The target is PurS, a subunit of phosphoribosylformylglycinamidine synthase from Helicobacter. The site, approached here by an antibody Fv, comprises one face of a helix and the neighbouring loops and strands.

Target sequence: MQVKAIVSLKDGVLDPQAKAIYHALHSCGFSMLKDIKLAREITLELDTDDEATALRIVDEMCKELLANLVIEDYRVQRP

Starting Fv: VH: QVQLQESGPGLVKPSETLSLTCTVSGGPILSSDYDLGWIRQPPGKGLEWIGSIDYEEFAYYNPSLKSRVTISVDTSKNQFSLKMNSMTAADTAVYYCARLDEEPIDGTGTGYLLRPVYWGQGTLVTVSS VL: QSALTQPPSVSGAPGQRVAISCTGSSANSGSRIYVHWYQQLPRTAPKLLIYGNSNRPSGVPDRFSGSQSGTSASLVITGLQPEDEADYFCQSVKGGSGRLVFGTGTKVTVL

Predicted starting complex, target first:
Amino acid sequence: MQVKAIVSLKDGVLDPQAKAIYHALHSCGFSMLKDIKLAREITLELDTDDEATALRIVDEMCKELLANLVIEDYRVQRP
Amino acid sequence: QVQLQESGPGLVKPSETLSLTCTVSGGPILSSDYDLGWIRQPPGKGLEWIGSIDYEEFAYYNPSLKSRVTISVDTSKNQFSLKMNSMTAADTAVYYCARLDEEPIDGTGTGYLLRPVYWGQGTLVTVSS
Amino acid sequence: QSALTQPPSVSGAPGQRVAISCTGSSANSGSRIYVHWYQQLPRTAPKLLIYGNSNRPSGVPDRFSGSQSGTSASLVITGLQPEDEADYFCQSVKGGSGRLVFGTGTKVTVL
Repeated sequence: MQVKAIVSLKDGVLDPQAKAIYHALHSCGFSMLKDIKLAREITLELDTDDEATALRIVDEMCKELLANLVIEDYRVQRP
Repeated sequence: QVQLQESGPGLVKPSETLSLTCTVSGGPILSSDYDLGWIRQPPGKGLEWIGSIDYEEFAYYNPSLKSRVTISVDTSKNQFSLKMNSMTAADTAVYYCARLDEEPIDGTGTGYLLRPVYWGQGTLVTVSS
Repeated sequence: QSALTQPPSVSGAPGQRVAISCTGSSANSGSRIYVHWYQQLPRTAPKLLIYGNSNRPSGVPDRFSGSQSGTSASLVITGLQPEDEADYFCQSVKGGSGRLVFGTGTKVTVL
């Protein structure tokens, strides 16, 4: 069963990579760009057929390792 | 010790351009450790970020004001400036310059805090005939 | 316009506890936010009071504290003093471009 976790920085945390991309896109002439936010999508293949179990395990994986909960939020998407 | 001081006209006519300068003392004007910003406060109201400029002299603007705002730095005078075109009565406010310090949250380099730490005393700009 | 909502006013007698909320929207429901707090005395510039939700700069009395839960942050003043009568603003950062967003402001009145 495939489950996705979306990880991004919390509100109020400035992302140096996003800031650099924003600056670069404006320098390339994309002046209509108001803002940018980055996230990473983590796709997980799990050896289970039970959706509730898969979602719980991925949530645990995020809390333990996949997200740095000091500075990041995450969201687990259903298959 | 870092000090910031605004200078410029206190009265601007409608449709004309506001020009303000902030003089920075007690430290270099450009550093990768902070940005320089302009923030305003209409009388009796809240604070509004106008824009900021970083150590590469790239400016970031409030999208609602972007079309009429320019921020620049003069490193030879240790000053940075605000120019705002097409002033209206709604632009009457106290204008502050500020130094926006960066701080890594936990030493990872993944993300950082950005907040105004040093403020000028503010200058009232009135838009009136 | 501010994306951060604060109560317009709070009041307390000297020695009492007051709390000021700062509520923002987040792209993710239930997300923690990072906010900073400023005290603005009459006719003066704002002064940084608390940063990163709960860190108190040198020189700020320990009766000022900050916390965060969900999409909301809180500034607490214990042992309320007459000199604490001021406006208080929260502030955060939005987006990759580093847009500063200020709260709507709260007037603290000491009775």

Binder residues are labelled HC (heavy chain) or LC (light chain), unlabelled residues belong to the target, and numbering is sequential along each chain. Initially, CDR-H2 lies against the helix at K19, Y22, H23 and H26, CDR-L1 and CDR-H3 meet the K10–P16 segment, and CDR-L3 reaches D35 and I36. All structures and effects described here are computational predictions, untested by experiment.

## Mutant 1

With HC G109→A, LC Y34→L and LC G96→D, predicted affinity is lower. No reliable pose emerges, so the new contacts are unknown. In the parent, LC Y34 rests on K10, G12 and V13, and the LC G96 backbone hydrogen-bonds to K19, D35 and I36, whereas HC G109 only grazes P16. No single mutation can be blamed.

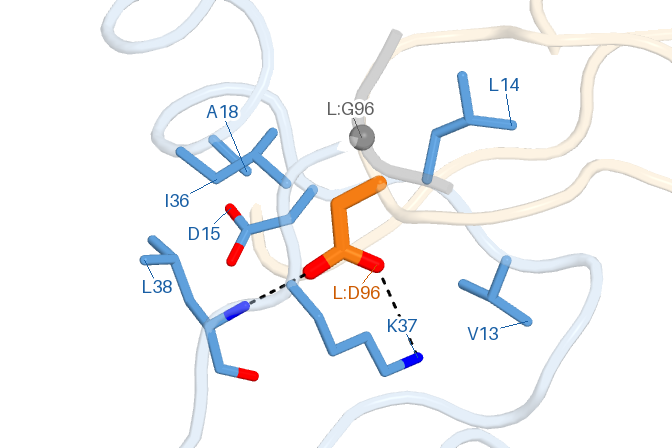
LC G96→D near target D15, A18 and I36, with the old side chain gray, the new one orange and target residues blue. Dashes in these pictures mark polar contacts in a single prediction; the description keeps to bonds found in a majority of the models.

## Mutant 2

LC S29→A leaves predicted affinity about the same. Neither residue makes a persistent target contact from this CDR-L1 position, and the parent is kept.

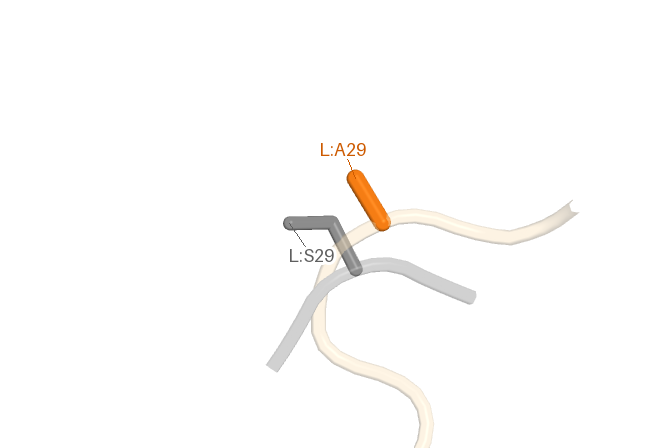
LC S29→A, with no target residue close enough to be drawn.

## Mutant 3

The predicted effect of HC I105→P, HC Y112→M and LC G98→L is negative. Proline keeps the isoleucine's contact with I71 but loses V13, while methionine preserves the tyrosine's contacts with L14 and P16. Leucine adds packing against L14 and K19, but LC V93 no longer packs against G12. Reduced cover of G12 and V13 may outweigh the gains.

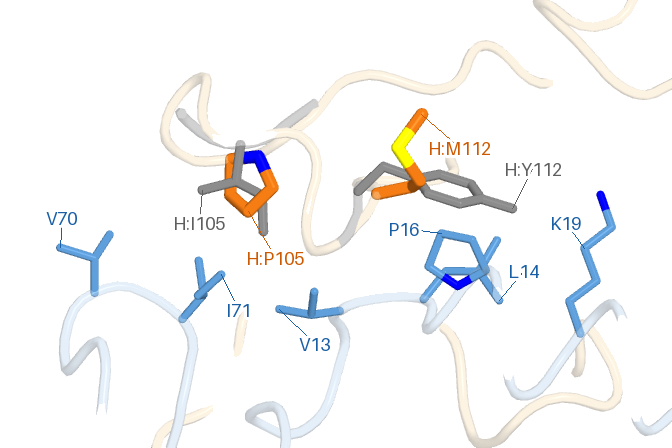
HC Y112→M and HC I105→P with target V13, L14, P16 and I71.

## Mutant 4

LC S97→N has a neutral predicted effect and is not retained. Asparagine still lies against Y22, but trades the serine's hydrogen bonding with D35 for a bond to the K34 backbone, which may compensate.

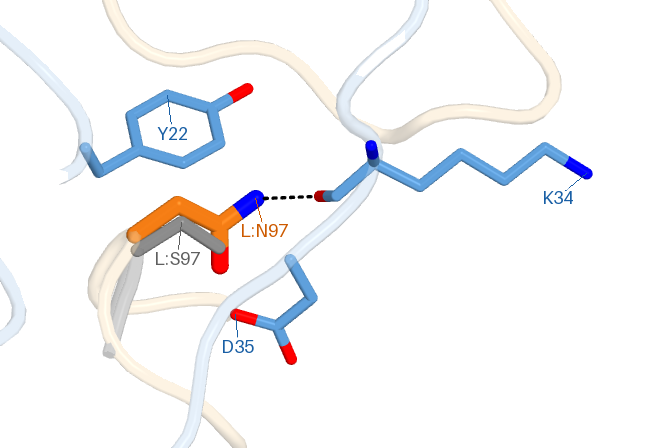
LC S97→N beside target Y22, K34 and D35.

## Mutant 5

With LC N28→H, LC G96→L and LC R99→Q, the modelled interface deteriorates. Leucine gains packing against D15, A18, I36 and K37, but the glycine's backbone pairing with K19 and I36 disappears. Glutamine loses the arginine's salt bridge to D35, and histidine merely brushes D73. The added packing appears not to repay the polar losses.

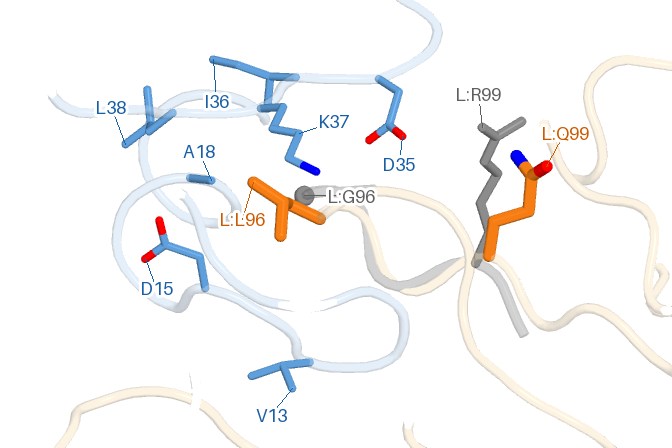
LC G96→L and LC R99→Q near target D15, D35, I36 and K37.

## Mutant 6

Predicted affinity is essentially unchanged by LC S31→Y, and the parent stays. Tyrosine only skims D73 and R75, giving up the serine's hydrogen bond to D73. A new bond from the LC R32 backbone to that aspartate may offset the loss.

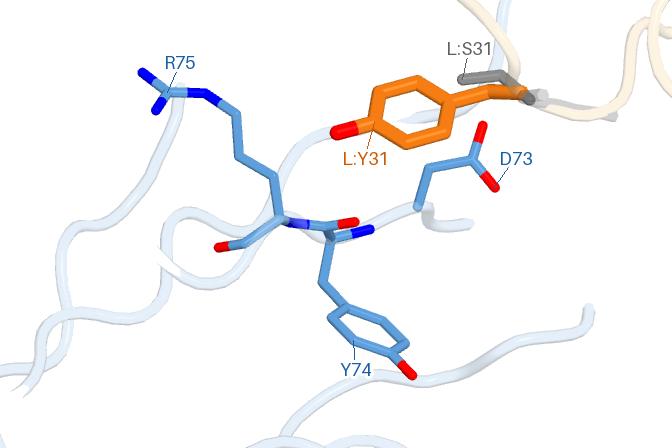
LC S31→Y beside target D73, Y74 and R75.

## Mutant 7

Combining LC R32→W, LC V93→S and LC G95→K lowers predicted affinity. Tryptophan removes a positive charge beside K10, while serine loses the valine's packing against G12. Lysine gains backbone pairing with D15 and a salt bridge to D11, but sits near the like-charged K37. The HC E102 salt bridge to K19 also breaks. These opposing changes cannot be separated.

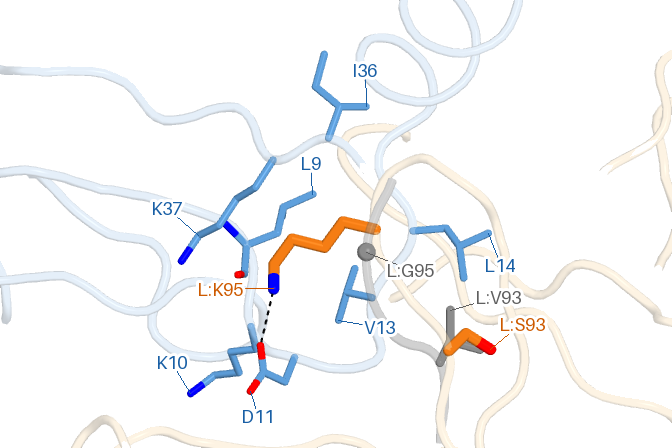
LC G95→K and LC V93→S with target L9, D11 and K37.

## Mutant 8

HC F58→W, HC Y60→N and HC D106→I together have a negative predicted effect. The parent's CDR-H2 rings cover K19, Y22, H23 and H26, whereas tryptophan packs only against H23 and asparagine hardly reaches Y22. Isoleucine loses marginal contacts with N68 and V70. Poorer aromatic cover of the helix is a plausible cause.

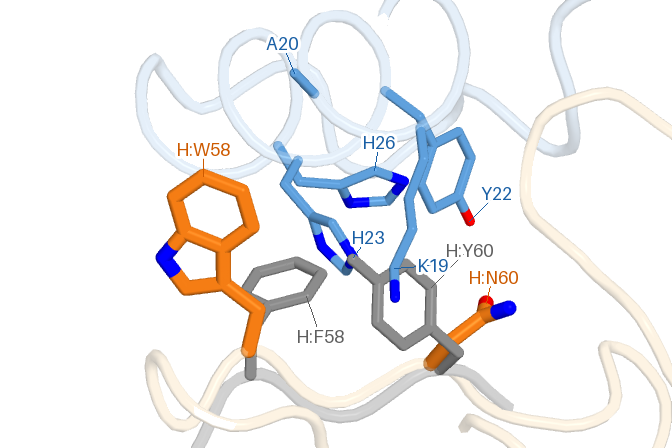
HC F58→W and HC Y60→N with target K19, Y22, H23 and H26.

## Mutant 9

The modelled interface deteriorates with LC Y34→Q alone. Glutamine keeps the backbone pairing with D11 and the packing against G12 and V13, but loses the K10 contact and the hydrogen bond to the V70 backbone. Tyrosine probably fits because it combines a broad ring with a hydroxyl at its far end.

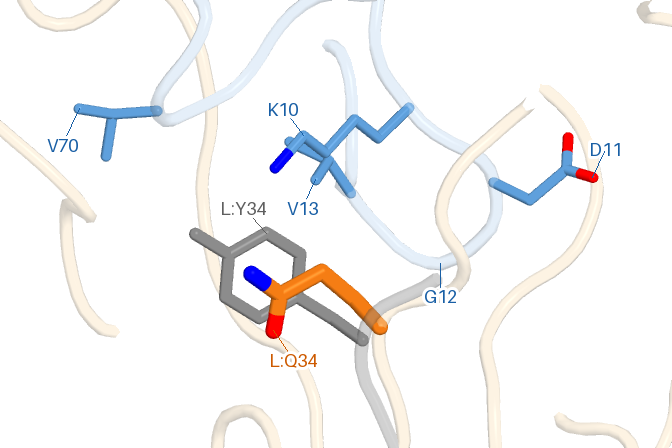
LC Y34→Q among target K10, D11, G12, V13 and V70.

## Mutant 10

For HC I105→F, HC G109→W and LC A27→K, predicted affinity is lower. Phenylalanine adds V70 to the existing V13 and I71 contacts, tryptophan newly reaches L9, R40 and E72, and lysine makes no lasting contact. Elsewhere, HC E102 loses its K19 salt bridge and LC V93 its G12 packing, suggesting that the extra CDR-H3 bulk disturbs the fit.

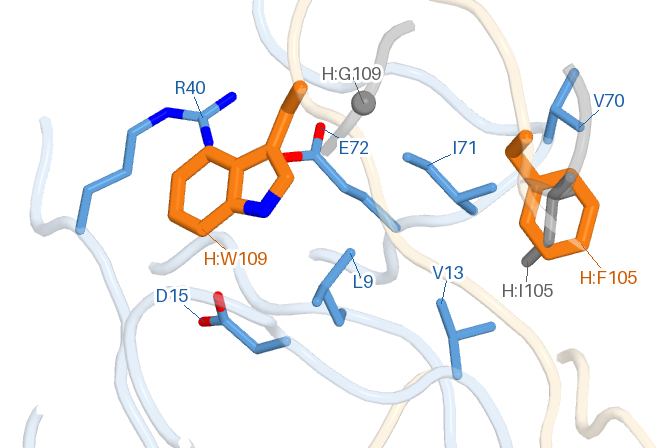
HC I105→F and HC G109→W near target L9, V13, R40, I71 and E72.

## Mutant 11

With LC G95→S, the modelled interface improves, and this mutant becomes the parent. Glycine only grazes L14, D35 and I36, whereas serine pairs backbone to backbone with D15 and hydrogen-bonds to the I36 backbone. LC R32 gains bonds to D11 and D73, although some G12 contacts lapse. The small hydroxyl side chain may anchor CDR-L3 between two target loops.

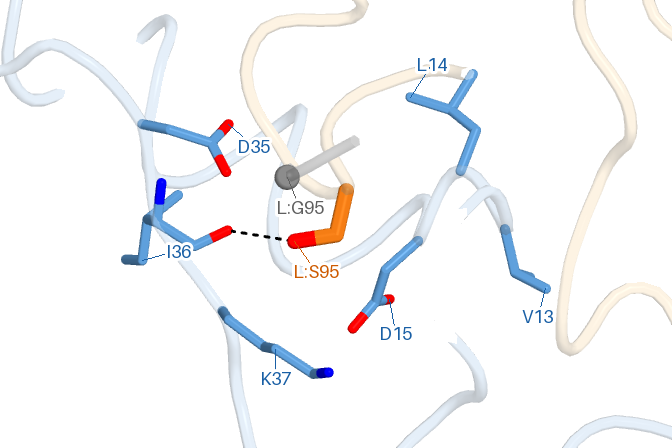
LC G95→S with target L14, D15, D35 and I36.

## Mutant 12

Predicted affinity is higher with HC T110→R, LC R32→S and LC N55→K, and all three are carried forward. Serine keeps the K10 packing and D11 backbone pairing, and replaces a salt bridge to D73 with a hydrogen bond. It also removes a positive charge beside K10, which may help. However, HC R110 replaces faint contacts with a like charge near R40, and LC position 55 stays off the target, so credit remains uncertain.

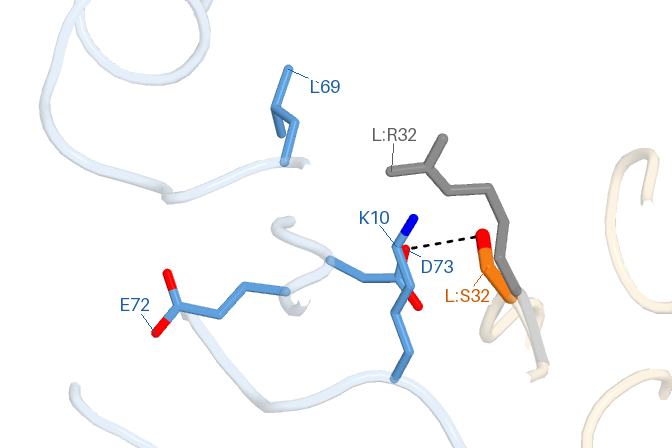
LC R32→S beside target K10, L69, E72 and D73.

## Mutant 13

The predicted effect of LC Y34→R, LC K94→L and LC S95→I is strongly negative. The complex cannot be modelled with confidence. The mutations remove the ring against K10, the lysine against D35 and the hydroxyl bonded to I36. Repulsion from K10 and crowding by isoleucine are possible explanations.

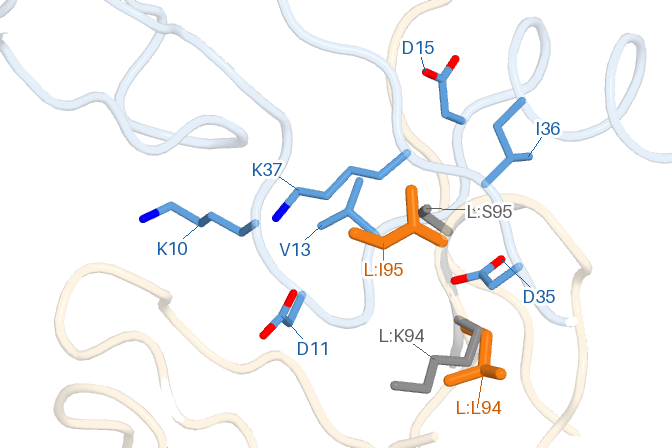
LC S95→I and LC K94→L near target D15, D35 and I36.

## Mutant 14

HC Y112→W makes no appreciable difference to predicted affinity, so tyrosine stays. Tryptophan keeps the backbone hydrogen bond with L14 and the packing against L14 and P16, as methionine does in mutant 3. These contacts seem to tolerate various large side chains.

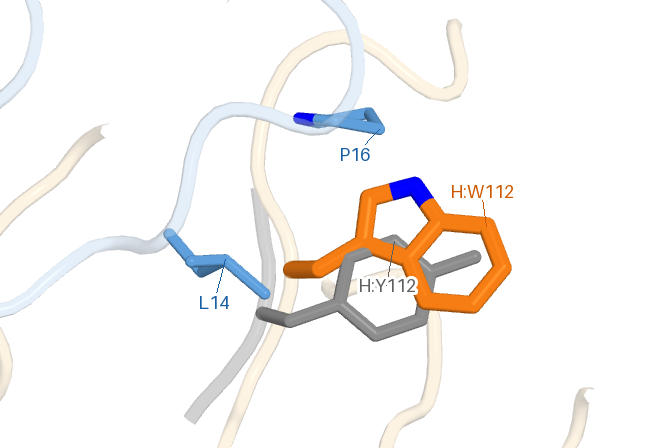
HC Y112→W with target L14 and P16.

## Mutant 15

HC R110→W lowers predicted affinity. Tryptophan removes the like charge near R40 and packs against I71 and E72, so the local contacts do not explain the result. The loss of HC L114 packing against L14 may contribute.

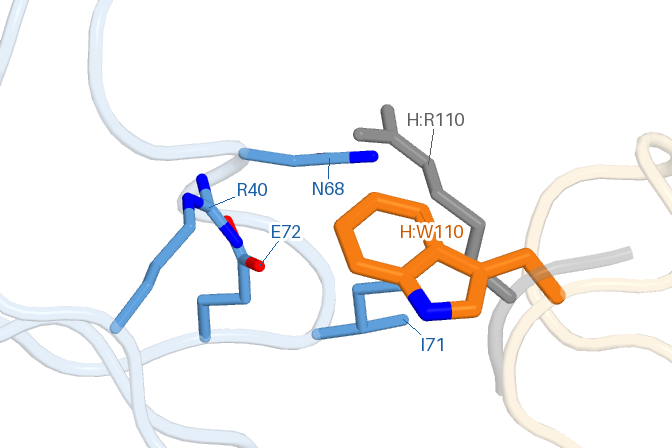
HC R110→W near target R40, N68, I71 and E72.

## Mutant 16

HC E102→L, HC T108→S and LC R99→S have a positive predicted effect and pass into the parent. Leucine exchanges a K19 salt bridge for slight contact with L14. HC position 108 still brushes N68 and I71, and LC R99 has already lost its D35 contact before being replaced. HC Y112 and HC L114 both stop packing against L14, which weakens the explanation for mutant 15. The contacts do not account for this gain.

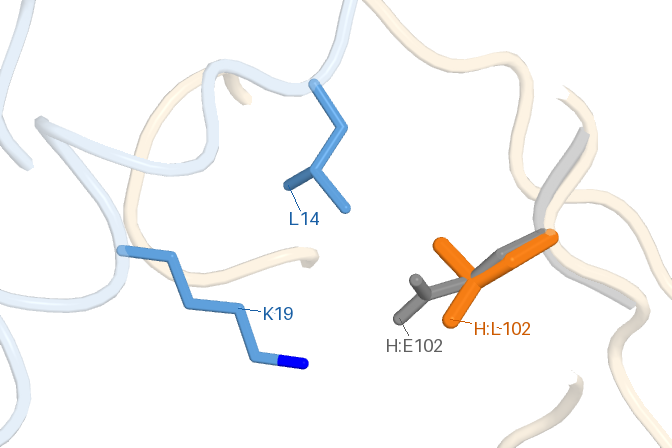
HC E102→L beside target L14 and K19.

## Mutant 17

With HC L102→S, LC S95→G and LC G96→S, the modelled interface deteriorates. HC S102 loses the leucine's light contact with L14, and LC G95 lacks the bonds to D15 and I36. LC S96 bonds to I36 through its side chain instead of its backbone, while LC K94 and LC S97 lose their D35 packing. Given mutant 11, reverting LC S95 probably contributes.

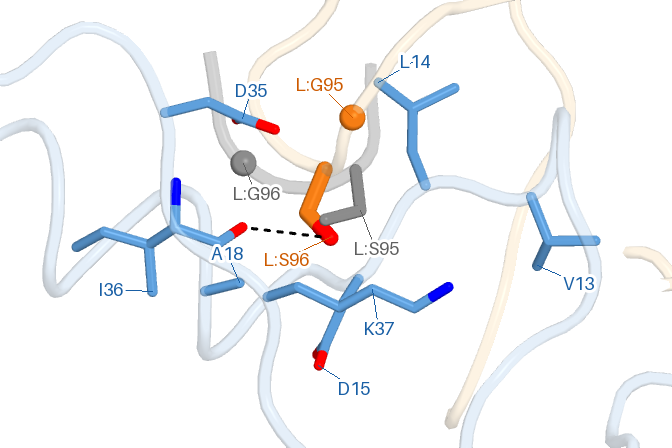
LC G96→S and LC S95→G with target D15, D35 and I36.

## Final design and interface preferences

Mutant 16 is the best design, with a predicted affinity far higher than that of the starting Fv. It carries HC E102→L, HC T108→S, HC T110→R, LC R32→S, LC N55→K, LC G95→S and LC R99→S.

Final Fv: VH: QVQLQESGPGLVKPSETLSLTCTVSGGPILSSDYDLGWIRQPPGKGLEWIGSIDYEEFAYYNPSLKSRVTISVDTSKNQFSLKMNSMTAADTAVYYCARLDLEPIDGSGRGYLLRPVYWGQGTLVTVSS VL: QSALTQPPSVSGAPGQRVAISCTGSSANSGSSIYVHWYQQLPRTAPKLLIYGNSKRPSGVPDRFSGSQSGTSASLVITGLQPEDEADYFCQSVKSGSGSLVFGTGTKVTVL

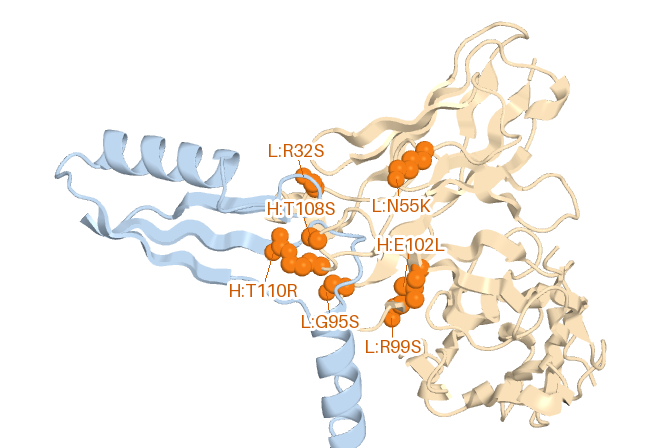
The whole final complex, with the target pale blue, the binder pale orange and side chains that differ from the start as orange spheres.

The predictions favor a light chain that hydrogen-bonds to the backbone of the target's loops, largely through small residues: LC S95 at D15 and I36, LC G96 at I36, and LC S32 at D11. LC Y34 adds a ring over K10, G12 and V13 and a hydroxyl for V70. Single mutations directly support LC S95 and LC Y34, whereas the preferences at LC positions 32 and 96 are inferred from combinations.

On the heavy chain, they favor the aromatic HC F58 and HC Y60 on the helix, with acidic HC D35 and HC D54 pairing with target K19. Hydrophobic HC I105 covers V13 and I71, and either tyrosine or tryptophan serves at HC position 112, over P16. At HC position 110, arginine is preferred to tryptophan, and in the final model it forms a salt bridge to E72 despite the nearby R40.

The predictions argue against losing the LC Y34 ring, placing bulky or charged side chains at LC positions 95 and 96, and thinning the aromatic cover of the helix. Adding large hydrophobic residues to CDR-H3 creates new contacts in these mutants, yet lowers predicted affinity.